Target, acyl-CoA thioesterase from Nitriliruptor sp.: MPTTLRVRFHELDPYGHVNHAVYLTYLEVARIDHLAARGIDLLELAGRTGAQLVVAGIEVDELAAAVAGDELTVTCTLQERRRASARFVQEIHREASVLVRARVRTAMIDPAGRAVALPEELVTAMEGPVAR

Starting antibody Fv (VH and VL, each numbered sequentially): VH: QVQLQQSDAELVKPGASVKISCKASGYTFTDDFLHWVKQKPEQGLEWIGYILPDTGKTKYNEKFKGKATLTADKSSSTAYMQLNSLTSEDSAVYFCKMSIFDYWGQGTTLTVSS VL: DIVMTQSQKFMSTSLGNRVSVTCKASQNVGRELAWFQQKPGQSPKTLIYSASFRLSGVPDRFTGSGSGTDFTLTINNVQSEDLAEYFCQQDYGVPVTFGGGTKLEIK

The predicted pose of the binder on its target:
């Protein structure tokens, strides 16, 4: 499920472009929304299981700049799921223009910092349709 | 494996309408934009528009407003393009394409002939 | 509309040569330029996006360069499987527009 958002003035660097780090926040919101649309609340899951889905790696290509007032659509597509990790491919769009492209590796980590299996409910949600 | 499977070639008469389908598999249909592109022999490629299947939002090339109508059926993971009031100028190969990854449908040949 | 012009419709070369396919935009499109390969009877295939980023699986003998209005796809060490038509595309503006294509023939 794509996420729609609007660039805020305070998210800009001194040159009037979206701060590089803010794109990571947009990508994160979209991953959270993607899982929430499938019935998964990541905070609830972490509290119940004791394990967290964390970013293990991220590659970001900034292809063009976003500016204040832009309405952006952030996509989130599951590319690959392994026993303890999942990889997402994400894009940030302004209409037909792709401004940012990213590949995000996530891993399920217990309180001791060890990789653990993705819970079955999370796997089912990641690979299933939007629950809405 | 991500796949976009398009409907079979169509032979139609001038003035008719046709509906071309694009069925998605191997990814979640509502996660991305889906574009439509026209290719005439020896004339290259023209962008028709996109649909965002999650919301049904569309954007059209002005040249195709009134000619093409883009829709999506979430339950069957299928996008549709209807072409109205067909003329010989509409004879072409039509492709669907997603934005993420390099996935194009195989193309649907439309022939408009009297 | 932003007009994308590929001034050479046809190019001929020999195996192992270097060729350059050019594309000119009618206005500044930054780096929002892609290159596609289409072999006879097939769907287009993306080679390059954002002027110079190769898609995964594309041989490194394909390189893209340029920004603004002038763009080049360079094919080093041309192989027989490179027999195809090459299109540029901008997505800076709406509508998305394509160049007219350049057919590469191998002698």
């Amino acid at each position: 499920m794509p996420t729609t958002l609007r660039v805020r003035f305070h998210e800009l660097d001194p040159y009037g472009h979206v701060n590089h780090a803010v794109y990571l926040t947009y990508l994160e919101v979209a991953r959270i929304d993607h899982l929430a649309a499938r019935g998964i609340d990541l905070l609830e899951l972490a509290g119940r299981t004791g394990a967290q889905l964390v970013v293990a790696g991220i590659e970001v290509d900034e292809l063009a700049a976003a500016v204040a007032g832009d309405e952006l659509t952030v996509t989130c597509t599951l590319q690959e799921r392994r026993r303890a990790s999942a990889r997402f491919v994400q894009e940030i769009h302004r209409e037909a223009s792709v401004l940012v492209r990213a590949r995000v590796r996530t891993a399920m980590i217990d309180p001791a910092g060890r990789a653990v299996a993705l819970p079955e409910e999370l796997v089912t949600a990641m690979e299933g349709p939007v629950a809405r | 494996q991500v796949q976009l499977q398009q409907s079979d070639a169509e032979l139609v008469k001038p003035g008719a309408s046709v509906k071309i389908s694009c069925k998605a598999s191997g990814y979640t249909f509502t996660d991305d934009f889906l574009h439509w592109v026209k290719q005439k022999p020896e004339q290259g490629l023209e962008w028709i528009g996109y649909i965002l299947p999650d919301t049904g939002k569309t954007k059209y090339n002005e040249k195709f407003k009134g000619k093409a109508t883009l829709t999506a059926d979430k339950s069957s993971s299928t996008a549709y393009m209807q072409l109205n009031s067909l003329t010989s100028e509409d004879s072409a190969v039509y492709f669907c394409k997603m934005s993420i990854f390099d996935y194009w449908g195989q193309g649907t040949t439309l022939t408009v002939s009297s | 509309d932003i007009v994308m012009t590929q001034s050479q419709k046809f190019m001929s070369t020999s195996l192992g040569n270097r060729v350059s396919v050019t594309c000119k935009a009618s206005q500044n499109v930054g780096r929002e330029l892609a290159w596609f390969q289409q072999k006879p009877g097939q769907s287009p295939k993306t080679l390059i996006y954002s002027a110079s980023f190769r898609l995964s699986g594309v041989p490194d003998r394909f390189t893209g360069s340029g920004s603004g209005t002038d763009f080049t796809l360079t094919i080093n060490n041309v192989q027989s499987e490179d027999l195809a038509e090459y299109f540029c595309q901008q997505d800076y503006g709406v509508p998305v527009t394509f160049g007219g294509g350049t057919k590469l023939e191998i002698k």

All structures and changes in binding described here were predicted computationally, and none was measured.

## Design 1

VH D31K, K57N and I100L, together with VL D91F, were predicted to weaken binding greatly relative to the starting Fv, the initial reference. VH D31 in CDR-H1 had formed a salt bridge with target R38 and a hydrogen bond to the backbone of target M1. VH I100 had packed against target V89 and E91, the VL D91 backbone had bonded to target S97, and VH K57 had been peripheral. Lysine might have repelled target R38, but no reliable complex emerged and no mutation could be singled out.

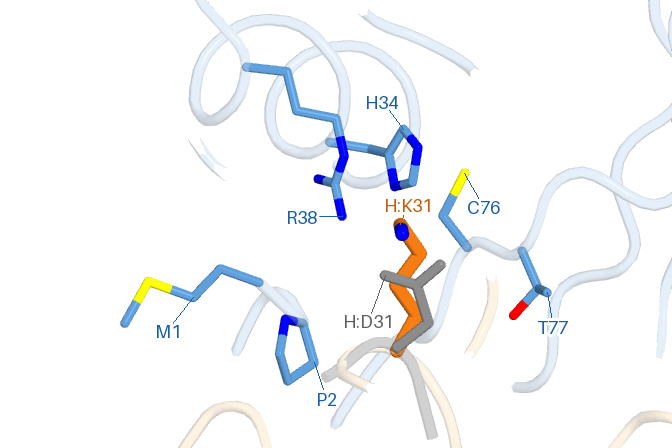
VH D31K near target M1, H34 and R38, with the old side chain in gray, the new one in orange and target residues in blue. Dashes in these pictures mark polar contacts in a single prediction; only those that persist from model to model count as bonds in the text.

## Design 2

With VH S99K, computed binding went down sharply. This CDR-H3 serine had hydrogen-bonded to target E91, and the mutant could not be placed with confidence. Although lysine can pair with glutamate, it was probably too long for a site that accommodated a small hydroxyl.

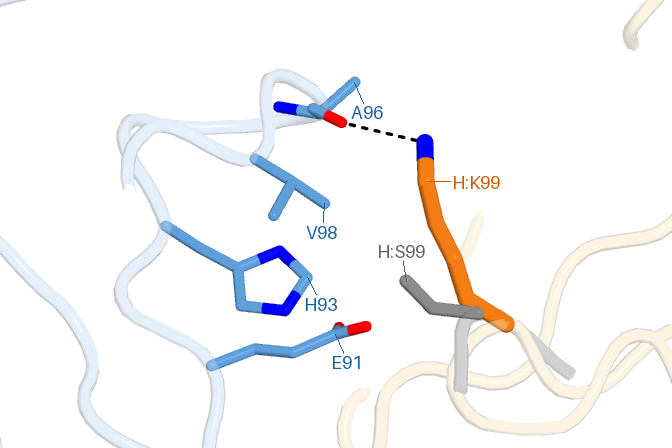
VH S99K with target E91, H93, A96 and V98.

## Design 3

VH T30V, in CDR-H1, was predicted to impair binding. The threonine had only grazed target M1, P2 and V130, yet exchanging its hydroxyl for a methyl left the binding mode uncertain. The contacts did not explain the loss.

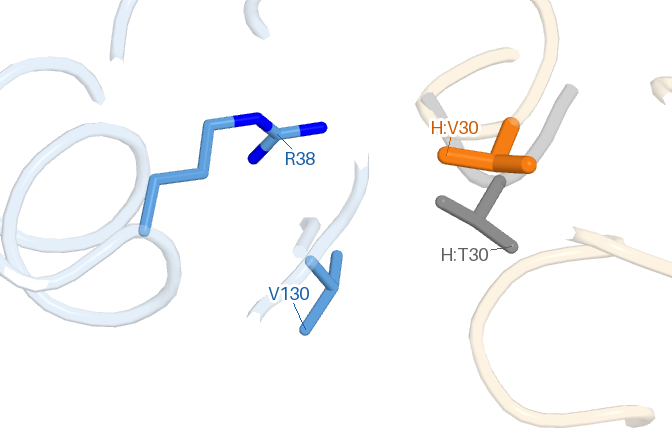
VH T30V with target R38 and V130.

## Design 4

VL Y92G was predicted to be harmless, but brought no gain and was not kept. The CDR-L3 tyrosine had bonded to target S97 through its backbone, whereas glycine made only marginal contact there. Target T77 meanwhile packed against VH I100 instead of VH D31. The aromatic ring thus appeared dispensable.

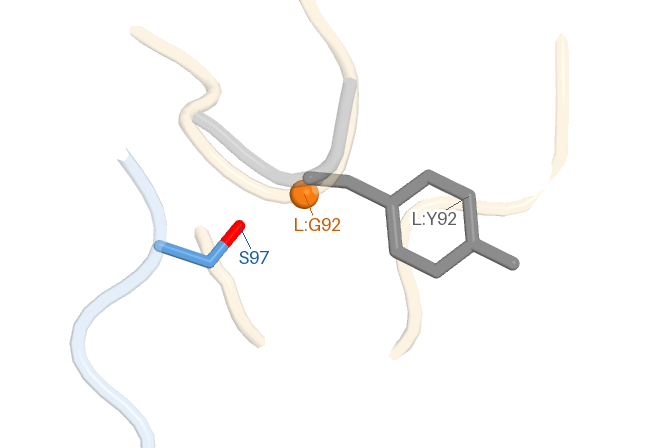
VL Y92G beside target S97.

## Design 5

VH F33N was predicted to be very harmful. The CDR-H1 phenylalanine had lain against T73, T75 and H93 on the target's strands, and without it no dependable complex was obtained. The smaller, polar asparagine presumably could not cover this surface as the flat ring had.

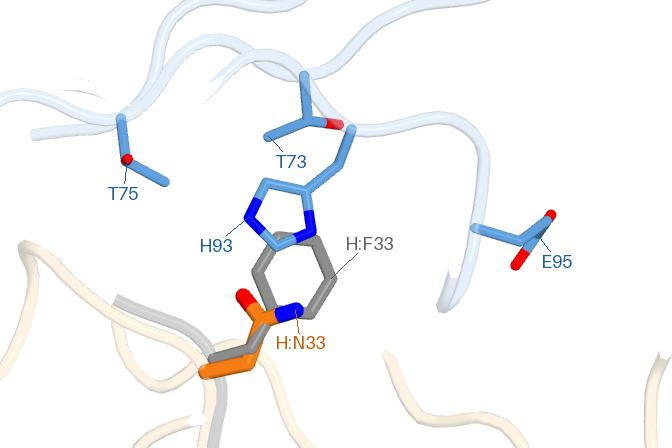
VH F33N, overlaid on the reference pose, with target T73, T75 and H93.

## Design 6

Combining VH D31S, Y50F and S99F with VL E32I sent computed binding far down. The replaced side chains had all made polar contacts: VH D31 with target R38 and M1, VH Y50 with target E95, VH S99 with target E91, and VL E32 with target S97. Serine lacks the charge, and the other new side chains cannot hydrogen-bond. The mutant had no well-defined orientation, and the individual effects were not separable.

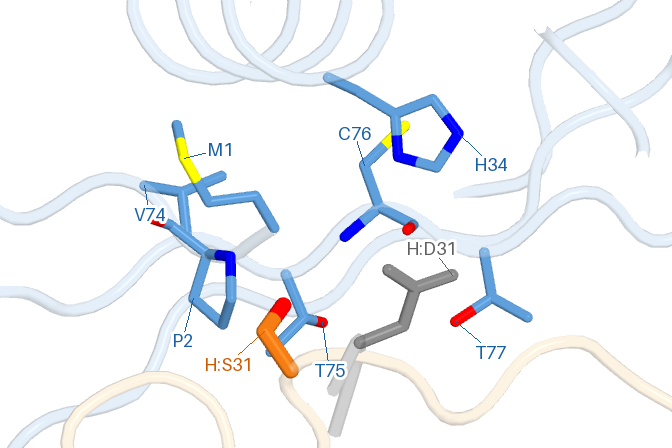
VH D31S, overlaid on the reference pose, with target M1, H34, C76 and T77.

## Design 7

VL E32M was predicted to strengthen binding greatly, and this design became the reference. The CDR-L1 glutamate had packed against target A64 and hydrogen-bonded to target S97. Methionine gave up that bond and packed against both residues. A flexible, nonpolar side chain probably suited this loop surface better than a carboxylate, which is costly to withdraw from water.

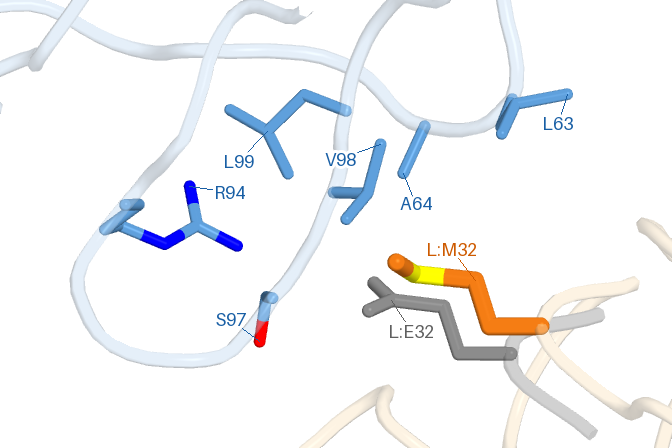
VL E32M with target L63, A64, S97 and V98.

## Design 8

VH D31S, H35K and Y50H plus VL Y49D were predicted to impair binding severely. In the reference, VH D31 had paired with target R38, VH H35 had brushed target A96, VH Y50 had engaged target E95 and A96, and the framework residue VL Y49 had rested on target R101. Removing a salt bridge and two tyrosines may have been costly, but the new complex was too uncertain to interpret.

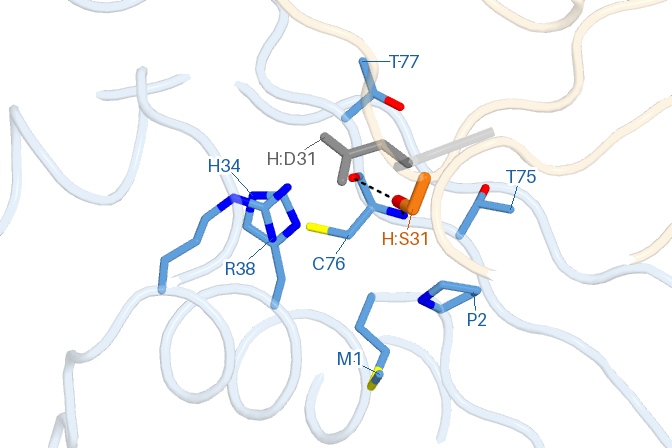
VH D31S with target M1, H34, R38 and T77.

## Design 9

Computed binding went up with VH L52I, which was carried forward. The CDR-H2 leucine had packed against target P2, while isoleucine only skimmed target P2 and T73. Nearby, VH K57 switched its salt bridge from target E95 to E71, VH K59 gained one with target E95, and VH Y50 lost its hydrogen bond to that residue. The benefit may therefore have been indirect, with the β-branched side chain favoring a loop arrangement that paired both lysines.

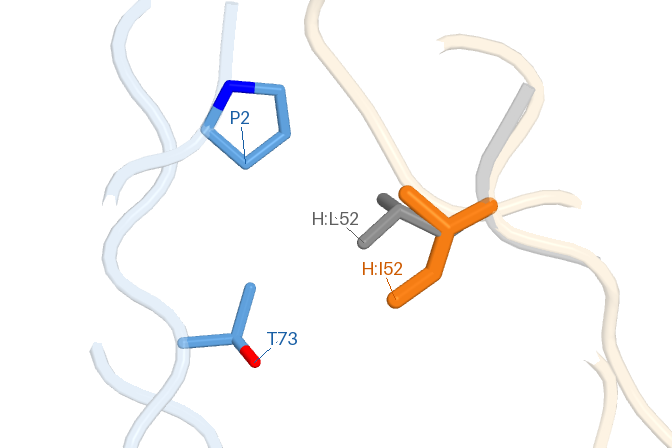
VH L52I with target P2 and T73.

## Design 10

VH I100A was predicted to be helpful and joined the reference. In CDR-H3, isoleucine had contacted target V89 and E91, whereas alanine contacted target T77 and V89. The smaller residue may have settled more easily against the strands, with less hydrocarbon beside the charged target E91.

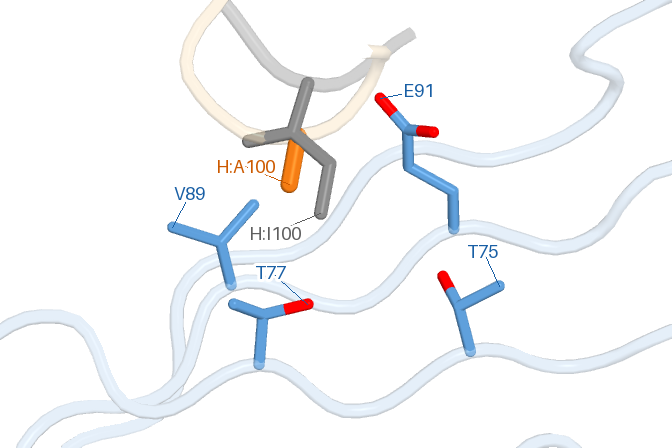
VH I100A with target T75, T77, V89 and E91.

## Design 11

VH T55L was predicted to weaken binding. The CDR-H2 threonine had made no stable contact, and leucine reached target M1 and P2. VH Y27 also gained packing on target L78 and E127. However, VH D31 lost its salt bridge to target R38 and now packed against target M1 instead of bonding to it, while VH W47 left target A96. The added packing apparently did not repay these losses.

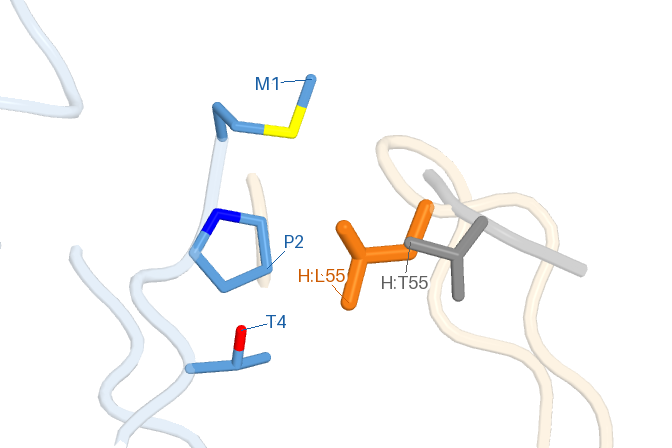
VH T55L with target M1, P2 and T4.

## Design 12

VL F53Y left computed binding essentially unchanged, so the reference stood. Either ring at this CDR-L2 position lay against target D61, and VL M32 picked up a contact with target L63. The added hydroxyl formed no evident hydrogen bond, consistent with the neutral result.

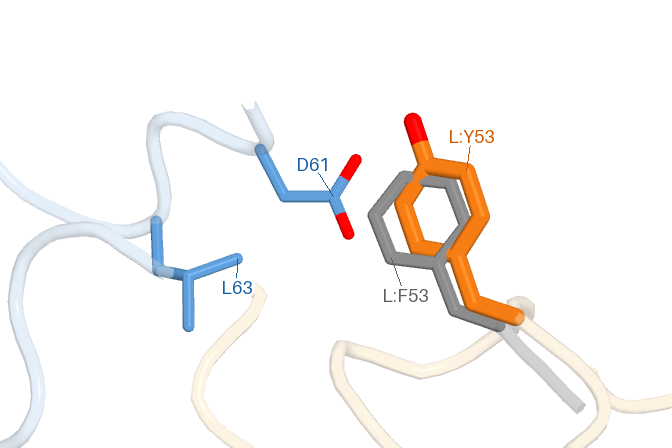
VL F53Y with target D61 and L63.

## Design 13

VH Y27L, D32N and D54Q, along with VL S50D, were predicted to be strongly harmful. VH L27 touched target E127, where tyrosine had packed on target T77. VH N32 removed a negative charge near target E91 but made little contact, and VH Q54 stayed against target M1 and P2. VL D50 still touched target L63 and gained a salt bridge to target R101, at the price of sitting near the like-charged target D61.

Elsewhere, VH K59 lost its salt bridge with target E95 and VH A100 left target T77. New contacts, including hydrogen bonds from VH D31 to target H34 and from VH Y50 to target E95, seemingly did not compensate. The decline could not be assigned to any one mutation.

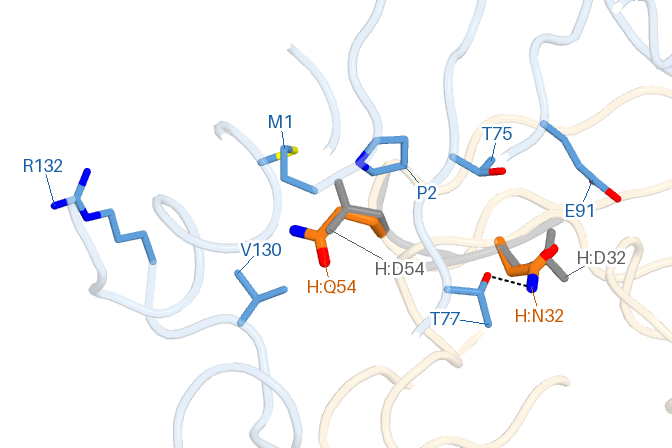
VH D54Q and D32N with target M1, P2, T75, T77 and E91.

## Design 14

Computed binding went down steeply with VH F33G, Y50K and K59N plus VL M32E. These removed the ring covering target T73, T75 and H93, the ring against target E95 and A96, and the lysine paired with target E95. They also returned a charge to where methionine had packed on target A64, S97 and V98. No trustworthy pose resulted. Designs 5 and 7 suggested that the changes at VH 33 and VL 32 contributed, though their shares here were unknown.

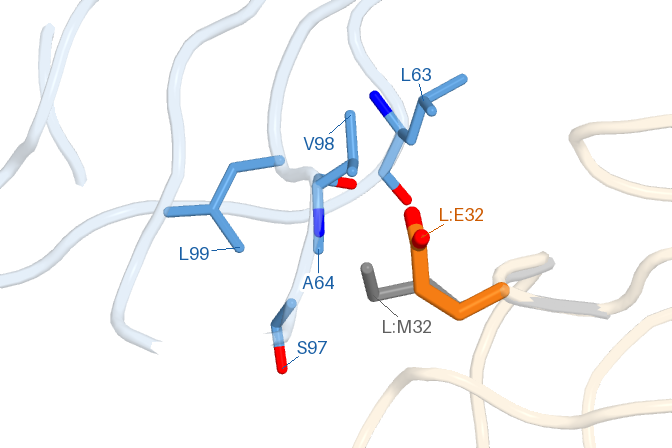
VL M32E, overlaid on the reference pose, with target L63, A64, S97 and V98.

## Design 15

VH D54G and T55L with VL F53Y and Y92E were predicted to improve binding, and all four were retained. VH G54 gave up most of the aspartate's contact with target M1 and P2, while VH L55 packed on target P2. VL Y53 touched target L63 as well as D61, and VL E92 preserved the backbone bond to target S97. VH T28 gained a hydrogen bond to target R38, and VH K59 lost packing on target E95 but kept its salt bridge.

In contrast to design 11, VH D31 held its polar contacts. The neighboring glycine may have given VH L55 room to fit, but the mutations' separate contributions in this combination were not resolved.

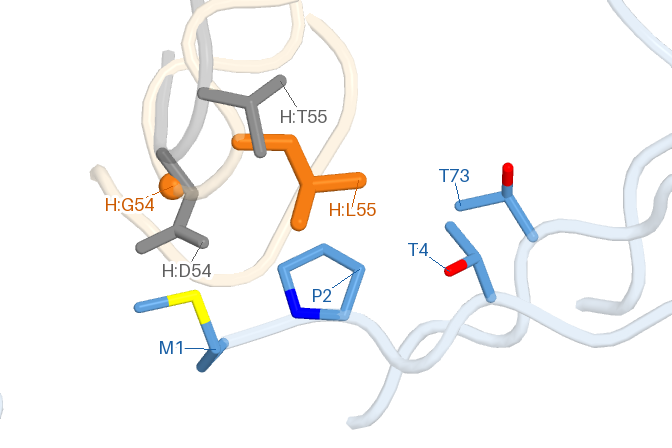
VH D54G and T55L with target M1, P2, T4 and T73.

## Resulting design and target preferences

Design 15 was the best overall, with computed binding far above that of the starting Fv. It carried VH L52I, D54G, T55L and I100A, and VL E32M, F53Y and Y92E.

Its sequence: VH: QVQLQQSDAELVKPGASVKISCKASGYTFTDDFLHWVKQKPEQGLEWIGYIIPGLGKTKYNEKFKGKATLTADKSSSTAYMQLNSLTSEDSAVYFCKMSAFDYWGQGTTLTVSS VL: DIVMTQSQKFMSTSLGNRVSVTCKASQNVGRMLAWFQQKPGQSPKTLIYSASYRLSGVPDRFTGSGSGTDFTLTINNVQSEDLAEYFCQQDEGVPVTFGGGTKLEIK

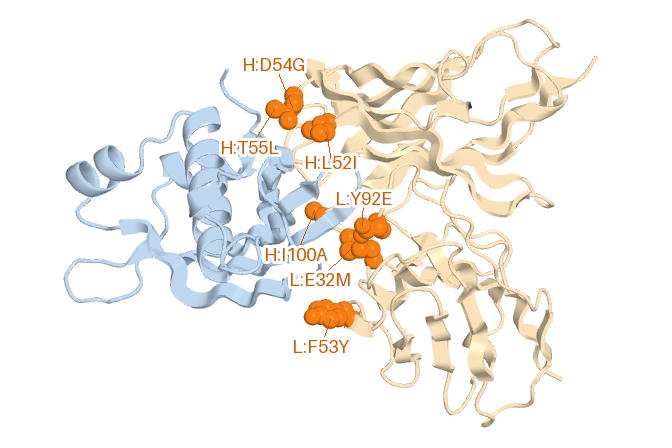
The whole complex, with the target in pale blue, the Fv in pale orange and side chains that differ from the start as orange spheres.

On the target's strands, the predictions favored an aromatic ring at VH 33 over target T73, T75 and H93, a small hydrogen-bonding residue at VH 99 facing target E91, and a small nonpolar one at VH 100 against target T77 and V89. Beside target L63, A64 and S97, they strongly preferred methionine to glutamate at VL 32. In CDR-H2, they favored isoleucine at VH 52, accompanied by a salt bridge from VH K59 to target E95.

Every reference also kept an aspartate at VH 31 for target R38, a tyrosine at VH 50 against target E95 and A96, and a tyrosine at VL 49 against target R101, although none was mutated alone. VL 92 tolerated very different side chains, and VL 53 accepted either phenylalanine or tyrosine.

The predictions argued against a small polar residue at VH 33, a long or bulky one at VH 99, an acid at VL 32 and valine at VH 30. Extra hydrophobic packing from VH 55 onto the target's N-terminus was favored only in a combination that left the polar contacts of VH D31 intact.